# Editing a nanobody against a putative pterin-4-alpha-carbinolamine dehydratase

The surface covered by this nanobody was a stretch of β-sheet, with its neighbouring loops, on the putative pterin-4-alpha-carbinolamine dehydratase of Litorimonas taeanensis. It mixed threonines and aromatic rings with acidic and basic side chains. All structures and binding outcomes here were computed, and none was measured experimentally.

Target sequence: METLNPKDVAQDLDGWTGGDDFITKVFRFDDFAQAFGWMTQIAIIADKMDHHPEWFNVYNRVDVTLTTHDAGGVTEKDVTLAKAMEKAAT

Starting nanobody: EVQLVESGGGLVQPGGSLRLSCVGSGRTIGVNPTGWYRQAPGQEPEFLARIFISGYTNYADSVKGRFTISRDLAKSTVYLQMDYLKPEDTAVYYCNAYLVETETDAWGQGTQVTVSS

Predicted complex (target, then binder):
């Protein structure tokens, strides 16, 4: 499975940051219900992909980290999930 | 204020072992990707290992099989077990956390590891 350069990937996404082996973004919503509703939409997609985010939620904020365990870095699976996260947040 | 404090560095002979510790303030270690880097003089920092909030770990190829990252959340501590040390492992070792909420890196002050016969 091919790894991508996380900083290059993050440049092509809105508001994402690339570390050495992950990409991250903070999502903020109006309130808890909006944040959790978004998380449940993403959970359905992630489950279908069998590819899941590392994330943390407090009230209206969701801290997201994406990486592909089997590859030891960022892959197209992370990019696909990141794009789904963006689409669902608009 | 986020603080990361490393310890456990020192002088060791080739083939030896060391365990580094990094104590983090608050819940920093439990809610952020955390890991270890090293830097030899005149070189860029080198990624070594990371532990994600799920407990999943990742390693640089240069240290796979020799280094092990782990954590103890009750003690707010992340560890780096370094085995079969070589002279080329000589460097300052830094604990790092990527603070996702603020989109910034937090670094410890570093601990020196010297591998010399």
């Amino acid at each position: 499975m091919e790894t991508l350069n996380p900083k290059d990937v993050a440049q092509d996404l809105d508001g994402w940051t690339g570390g050495d082996d992950f990409i991250t973004k903070v999502f903020r919503f109006d309130d808890f219900a909006q944040a959790f509703g978004w998380m449940t939409q993403i959970a359905i997609i992630a489950d279908k992909m069998d590819h899941h985010p590392e994330w943390f939620n407090v009230y209206n904020r969701v801290d997201v980290t994406l990486t592909t365990h089997d590859a030891g870095g960022v892959t197209e699976k992370d990019v696909t999930l990141a794009k789904a996260m963006e689409k669902a947040a608009t | 204020e986020v603080q990361l404090v490393e310890s456990g560095g020192g002088l060791v002979q080739p083939g030896g072992s060391l365990r580094l510790s990094c104590v983090g303030s608050g819940r920093t270690i439990g809610v952020n990707p955390t890991g270890w880097y090293r830097q030899a003089p005149g070189q860029e920092p080198e990624f070594l290992a990371r532990i994600f909030i799920s407990g999943y770990t990742n390693y640089a190829d240069s240290v796979k099989g020799r280094f092990t990252i782990s954590r103890d959340l009750a003690k707010s501590t992340v560890y780096l077990q370094m085995d079969y040390l070589k002279p080329e492992d000589t460097a300052v070792y830094y604990c790092n956390a990527y603070l996702v909420e603020t989109e910034t890196d937090a670094w410890g002050q570093g601990t020196q590891v010297t591998v010399s016969s």

Numbering runs sequentially along each chain rather than following an antibody scheme. Initially, the binder's CDR2 loop lay across target F22, E54 and H69, while CDR3 reached from target T17 to R61. Each variant was built on, and compared with, the best design so far.

## S54N and Y56R

Together, the CDR2 edits S54N and Y56R were predicted to be severely damaging. Binder S54 had made two hydrogen bonds with target E54, one involving backbone, and asparagine lost that one. Arginine still lay against target H69, as tyrosine had. Neither edit could be blamed individually, and both were dropped.

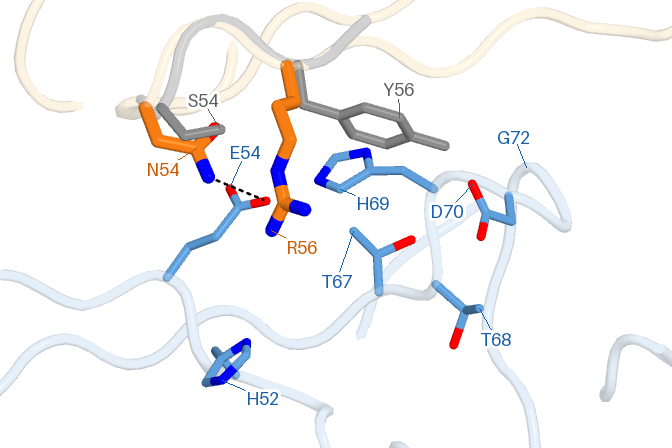
S54N and Y56R near target E54 and H69, with old side chains gray, new ones orange and target residues blue. Here and below, any dashes link polar atoms that lie close in one sampled model; the text counts only contacts that most of the models share.

## N58R

N58R, also in CDR2, was predicted to be tolerated, with essentially no change. Asparagine had hydrogen-bonded to target D21 and the G72 backbone. Arginine formed a salt bridge with target D21 and hydrogen bonds to T67 and H69, but the binder's Y37 and F47 stopped packing against target D20. Gains and losses may have cancelled, and N58 stayed.

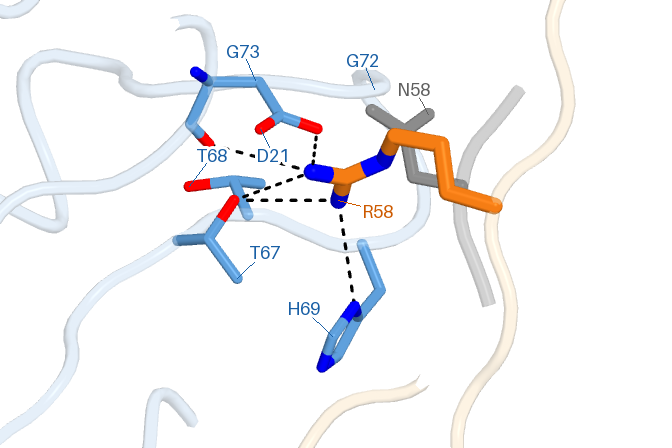
N58R beside target D21, T67, H69 and G72.

## E101N

The CDR3 edit E101N was damaging in the prediction. Asparagine still touched target R61 but, being neutral, could not reproduce glutamate's salt bridge. That charge pair probably mattered, and E101 was retained.

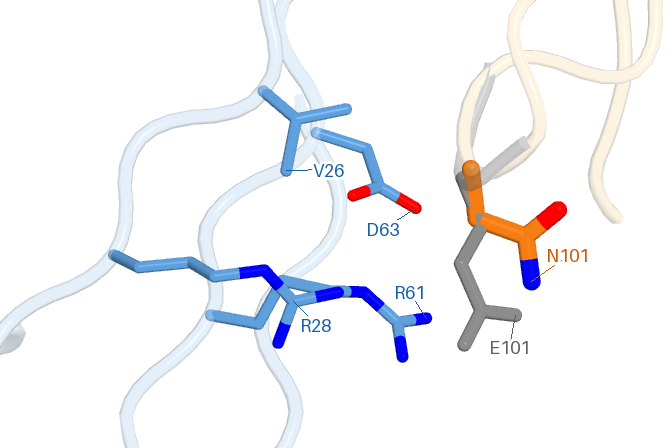
E101N near target R28 and R61.

## Y98D

For Y98D in CDR3, the predicted damage was large. The tyrosine ring had rested on target T17, F22 and T24, a surface that a short, charged aspartate would presumably cover poorly. The variant could not be placed reliably on the target and was discarded.

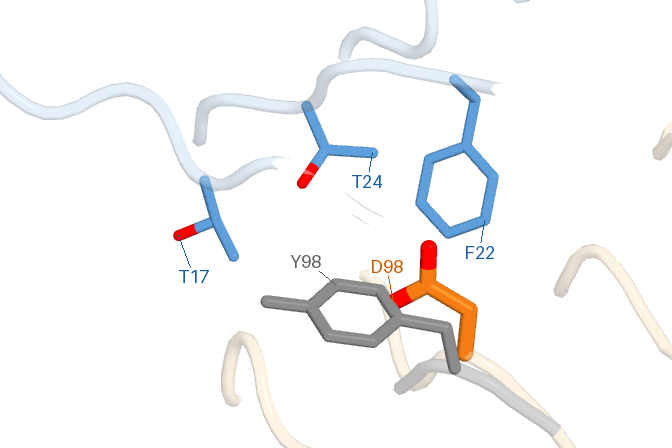
Y98D overlaid on the earlier design's pose, by target T17, F22 and T24.

## F52L

F52L in CDR2 was predicted to be highly damaging. Phenylalanine had spanned target F22, T65 and T67, whereas leucine yielded no trustworthy binding arrangement. Both are hydrophobic, so the ring's breadth and flatness probably counted, and F52 remained.

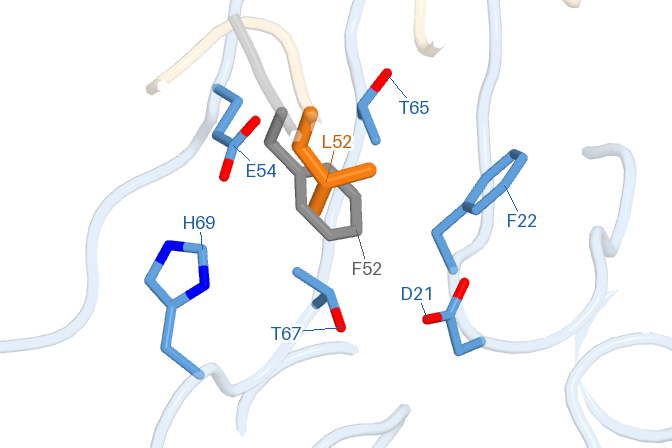
F52L facing target F22, T65 and T67.

## R50K and Y56F

Combining R50K and Y56F in CDR2 was expected to be very damaging. Binder R50 had formed salt bridges with both target D20 and D21, but lysine held only D21, perhaps because it lacks arginine's broad, forked tip. The new phenylalanine still met target H69. The lost bridge was a plausible but unisolated cause, and neither edit was kept.

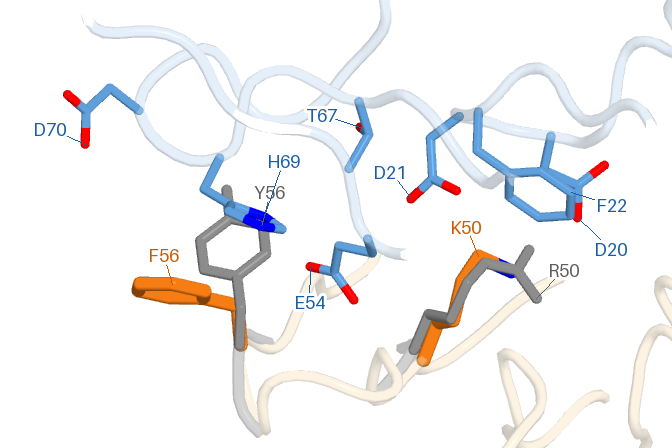
R50K and Y56F with target D20, D21 and H69.

## I53N

I53N in CDR2 came out as damaging to predicted binding. Isoleucine had leaned against target E54, which asparagine only grazed, and binder V31 lost contact with target F56. Nonpolar bulk may have helped seat this edge of the interface, and I53 stayed.

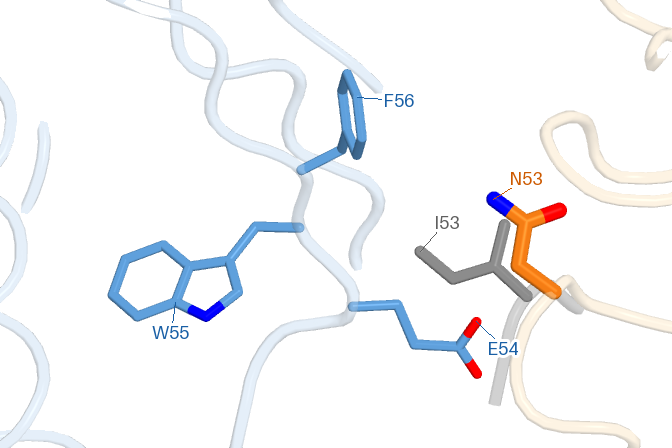
I53N beside target E54, W55 and F56.

## Y98P

Prediction marked Y98P as severely damaging, and it was dropped. No dependable complex emerged. Proline removed the aromatic ring that had covered target T17, F22 and T24, and may also have distorted the binder's backbone at the base of CDR3.

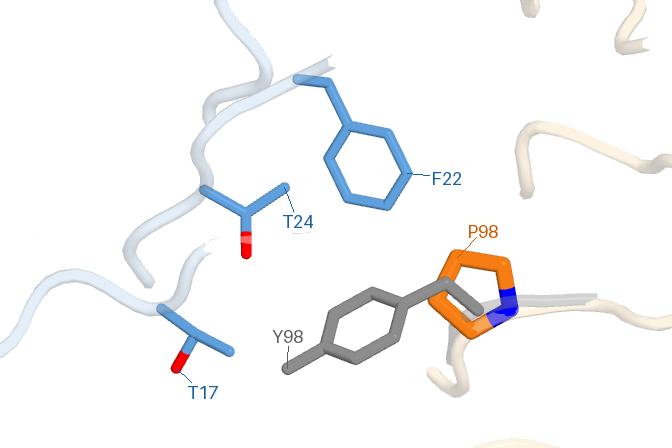
Y98P superimposed on the earlier design's pose, near target T17, F22 and T24.

## Y98H and E103Q

The CDR3 pair Y98H and E103Q was predicted to be advantageous. Histidine preserved the ring's packing on target T17, F22 and T24 and added a hydrogen bond to T24. Glutamate had only brushed target V26, whereas glutamine hydrogen-bonded to target T17. Binder E101 also gained a salt bridge with target R28. Both new side chains seemed suited to threonine hydroxyls, though their contributions could not be separated. This became the best design so far.

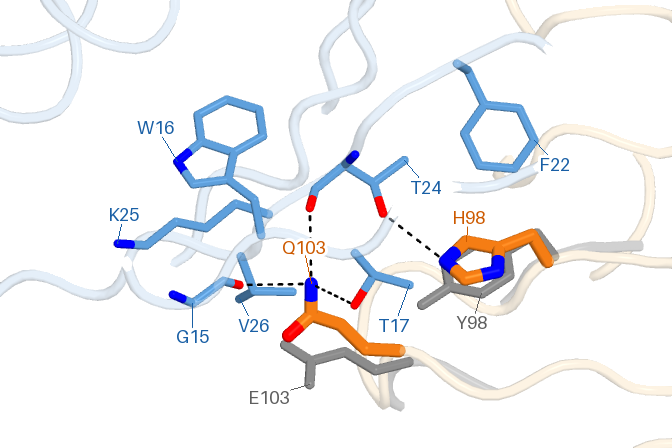
Y98H and E103Q among target T17, F22, T24 and V26.

## V31N and Y56F

V31N in CDR1, with Y56F in CDR2, was predicted to be damaging. Binder V31 had packed against target F56, but asparagine found no stable partner. Removing the binder's Y56 hydroxyl cost a hydrogen bond to the target H69 backbone, and binder H98 also lost its hold on target T24. Either edit could have been responsible, and both were discarded.

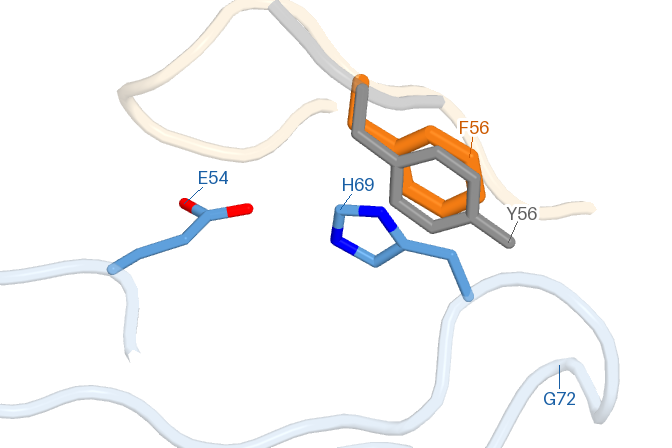
Y56F near target E54, H69 and G72.

## F52L alongside H98 and Q103

On the updated design, F52L was again strongly damaging in the model. Phenylalanine had touched target F22, E54, T65 and T67, while leucine reached only E54. This supported the inference that a broad ring was needed to cover the sheet, and F52 was retained.

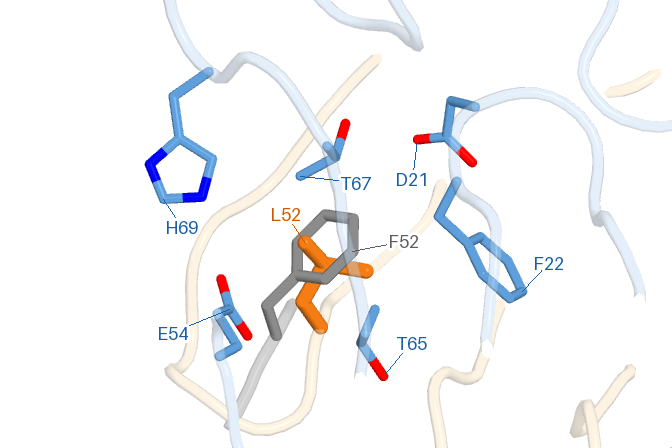
F52L amid target F22, E54, T65 and T67.

## S54V

A large damaging effect was predicted for S54V, so serine stayed. Valine touched target E54 but made neither of serine's hydrogen bonds. Since asparagine had also lost the backbone bond, this position probably needed a residue both small and polar.

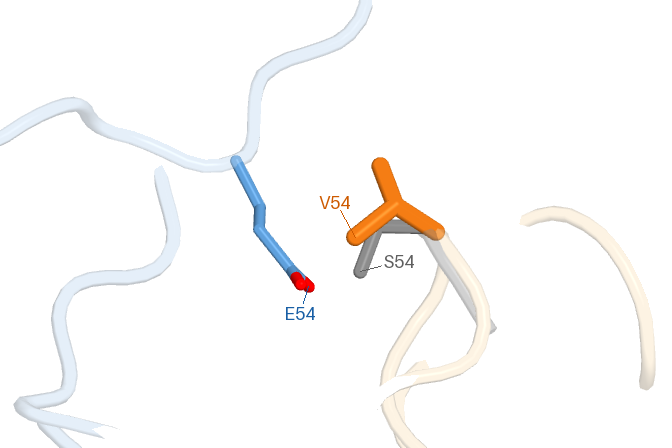
S54V against target E54.

## V100E

V100E in CDR3 was computed to be damaging and was not kept. Valine had packed on target T24 and D63. Glutamate hydrogen-bonded to target T24 and T65, but brought a negative charge beside target D63, and binder H98 lost its T24 bond. Repulsion and competition may have outweighed the new bonds.

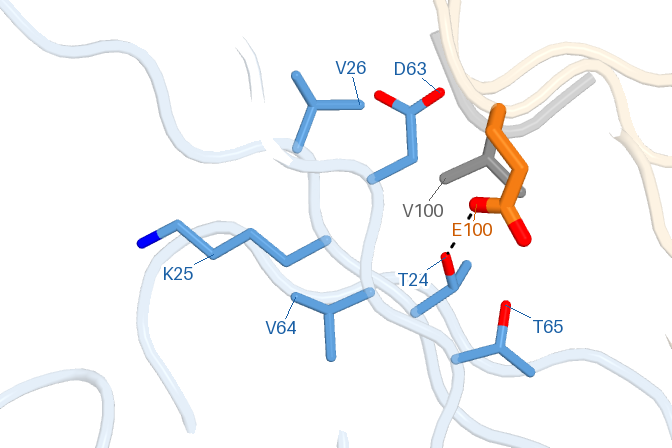
V100E near target T24, D63 and T65.

## N58R alongside H98 and Q103

This time, N58R was predicted to be advantageous and joined the best design so far. Arginine again added a salt bridge with target D21 and a hydrogen bond to T67, a natural fit beside an acidic loop. Binder Y37 now kept its packing on target D20, although the contacts did not clearly explain the different outcome.

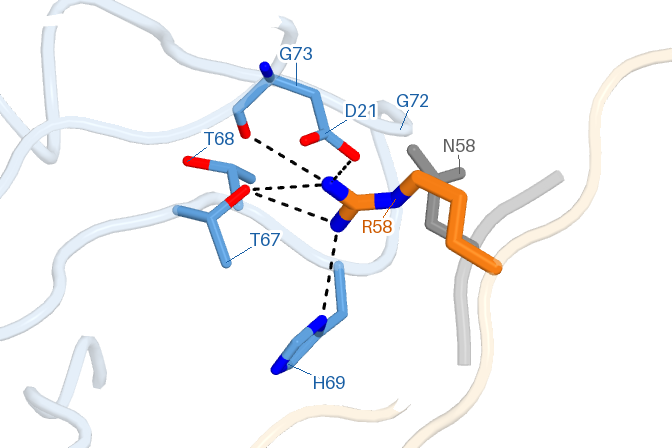
N58R with target D21, T67 and G72.

## Y56R

Y56R alone was advantageous in the prediction and was carried forward. Arginine kept tyrosine's packing on target H69 but lost the hydrogen bond to its backbone, so the contacts did not explain the gain. Positive charge may have suited the acidic surroundings. The result cast suspicion on S54N in the earlier pair, though the rest of the binder had since changed.

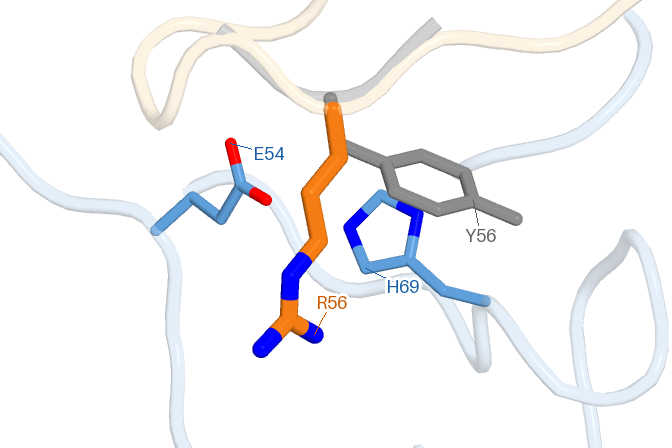
Y56R near target E54 and H69.

## R50Y

R50Y was predicted to be deeply damaging, and arginine remained. No credible placement was found for this variant. Neutral tyrosine could not replace the salt bridges with target D20 and D21, consistent with the earlier suggestion that engaging both mattered.

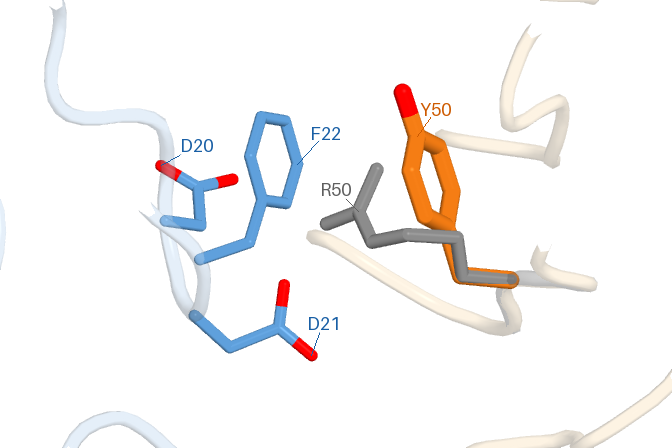
R50Y laid onto the earlier design's pose, beside target D20, D21 and F22.

## R27S

In CDR1, R27S was predicted to be tolerated, leaving binding about the same. Arginine had rested on target F56, while serine made no lasting contact, so this interaction apparently contributed little. The edit was not adopted.

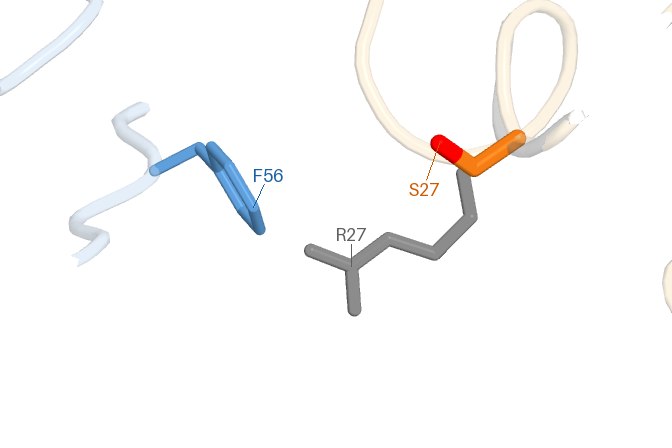
R27S near target F56.

## I53T

The prediction for I53T was damaging, and isoleucine was kept. Threonine preserved a backbone hydrogen bond with target E54 but lost isoleucine's packing against it. As with asparagine, a smaller, more polar side chain seemed to fill this space poorly.

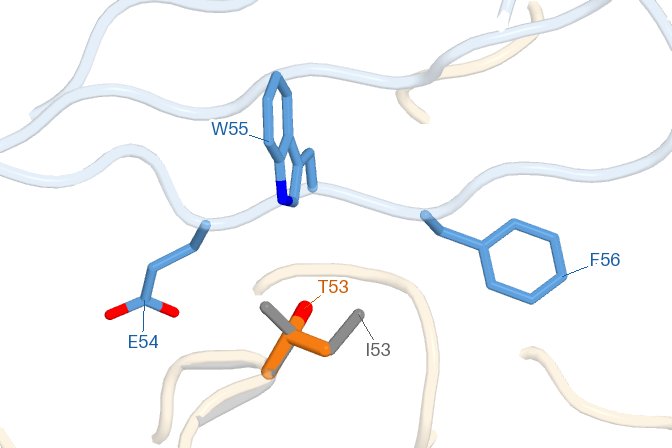
I53T beside target E54, W55 and F56.

## What the predictions favor

The best design overall carried Y56R, N58R, Y98H and E103Q. It was predicted to bind far better than the starting nanobody, with a confidently modelled interface.

Final nanobody: EVQLVESGGGLVQPGGSLRLSCVGSGRTIGVNPTGWYRQAPGQEPEFLARIFISGRTRYADSVKGRFTISRDLAKSTVYLQMDYLKPEDTAVYYCNAHLVETQTDAWGQGTQVTVSS

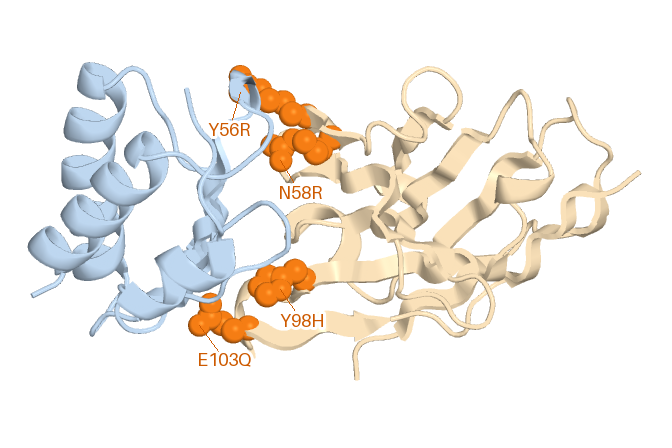
The final complex, with the target pale blue, the binder pale orange and side chains that differ from the start as orange spheres.

The predictions favor arginines facing the target's acidic loop: binder R50 spanning target D20 and D21, and binder R58 reinforcing D21. Arginine was also preferred at binder position 56, beside target H69. Across the sheet, they favor a broad aromatic ring at binder position 52 over target F22, T65 and T67, with the binder's nonpolar I53 and small, hydrogen-bonding S54 against target E54.

In CDR3, they favor a flat ring at position 98 over target T17, F22 and T24, with H98 and Q103 supported only as a pair. Binder position 100 appears to need an uncharged side chain beside target D63, and position 101 an acid facing target R28 and R61.

The changes to avoid, by these predictions, are removing the rings at binder positions 52 and 98, neutralizing R50 or E101, enlarging S54, making I53 polar and placing an acid at position 100.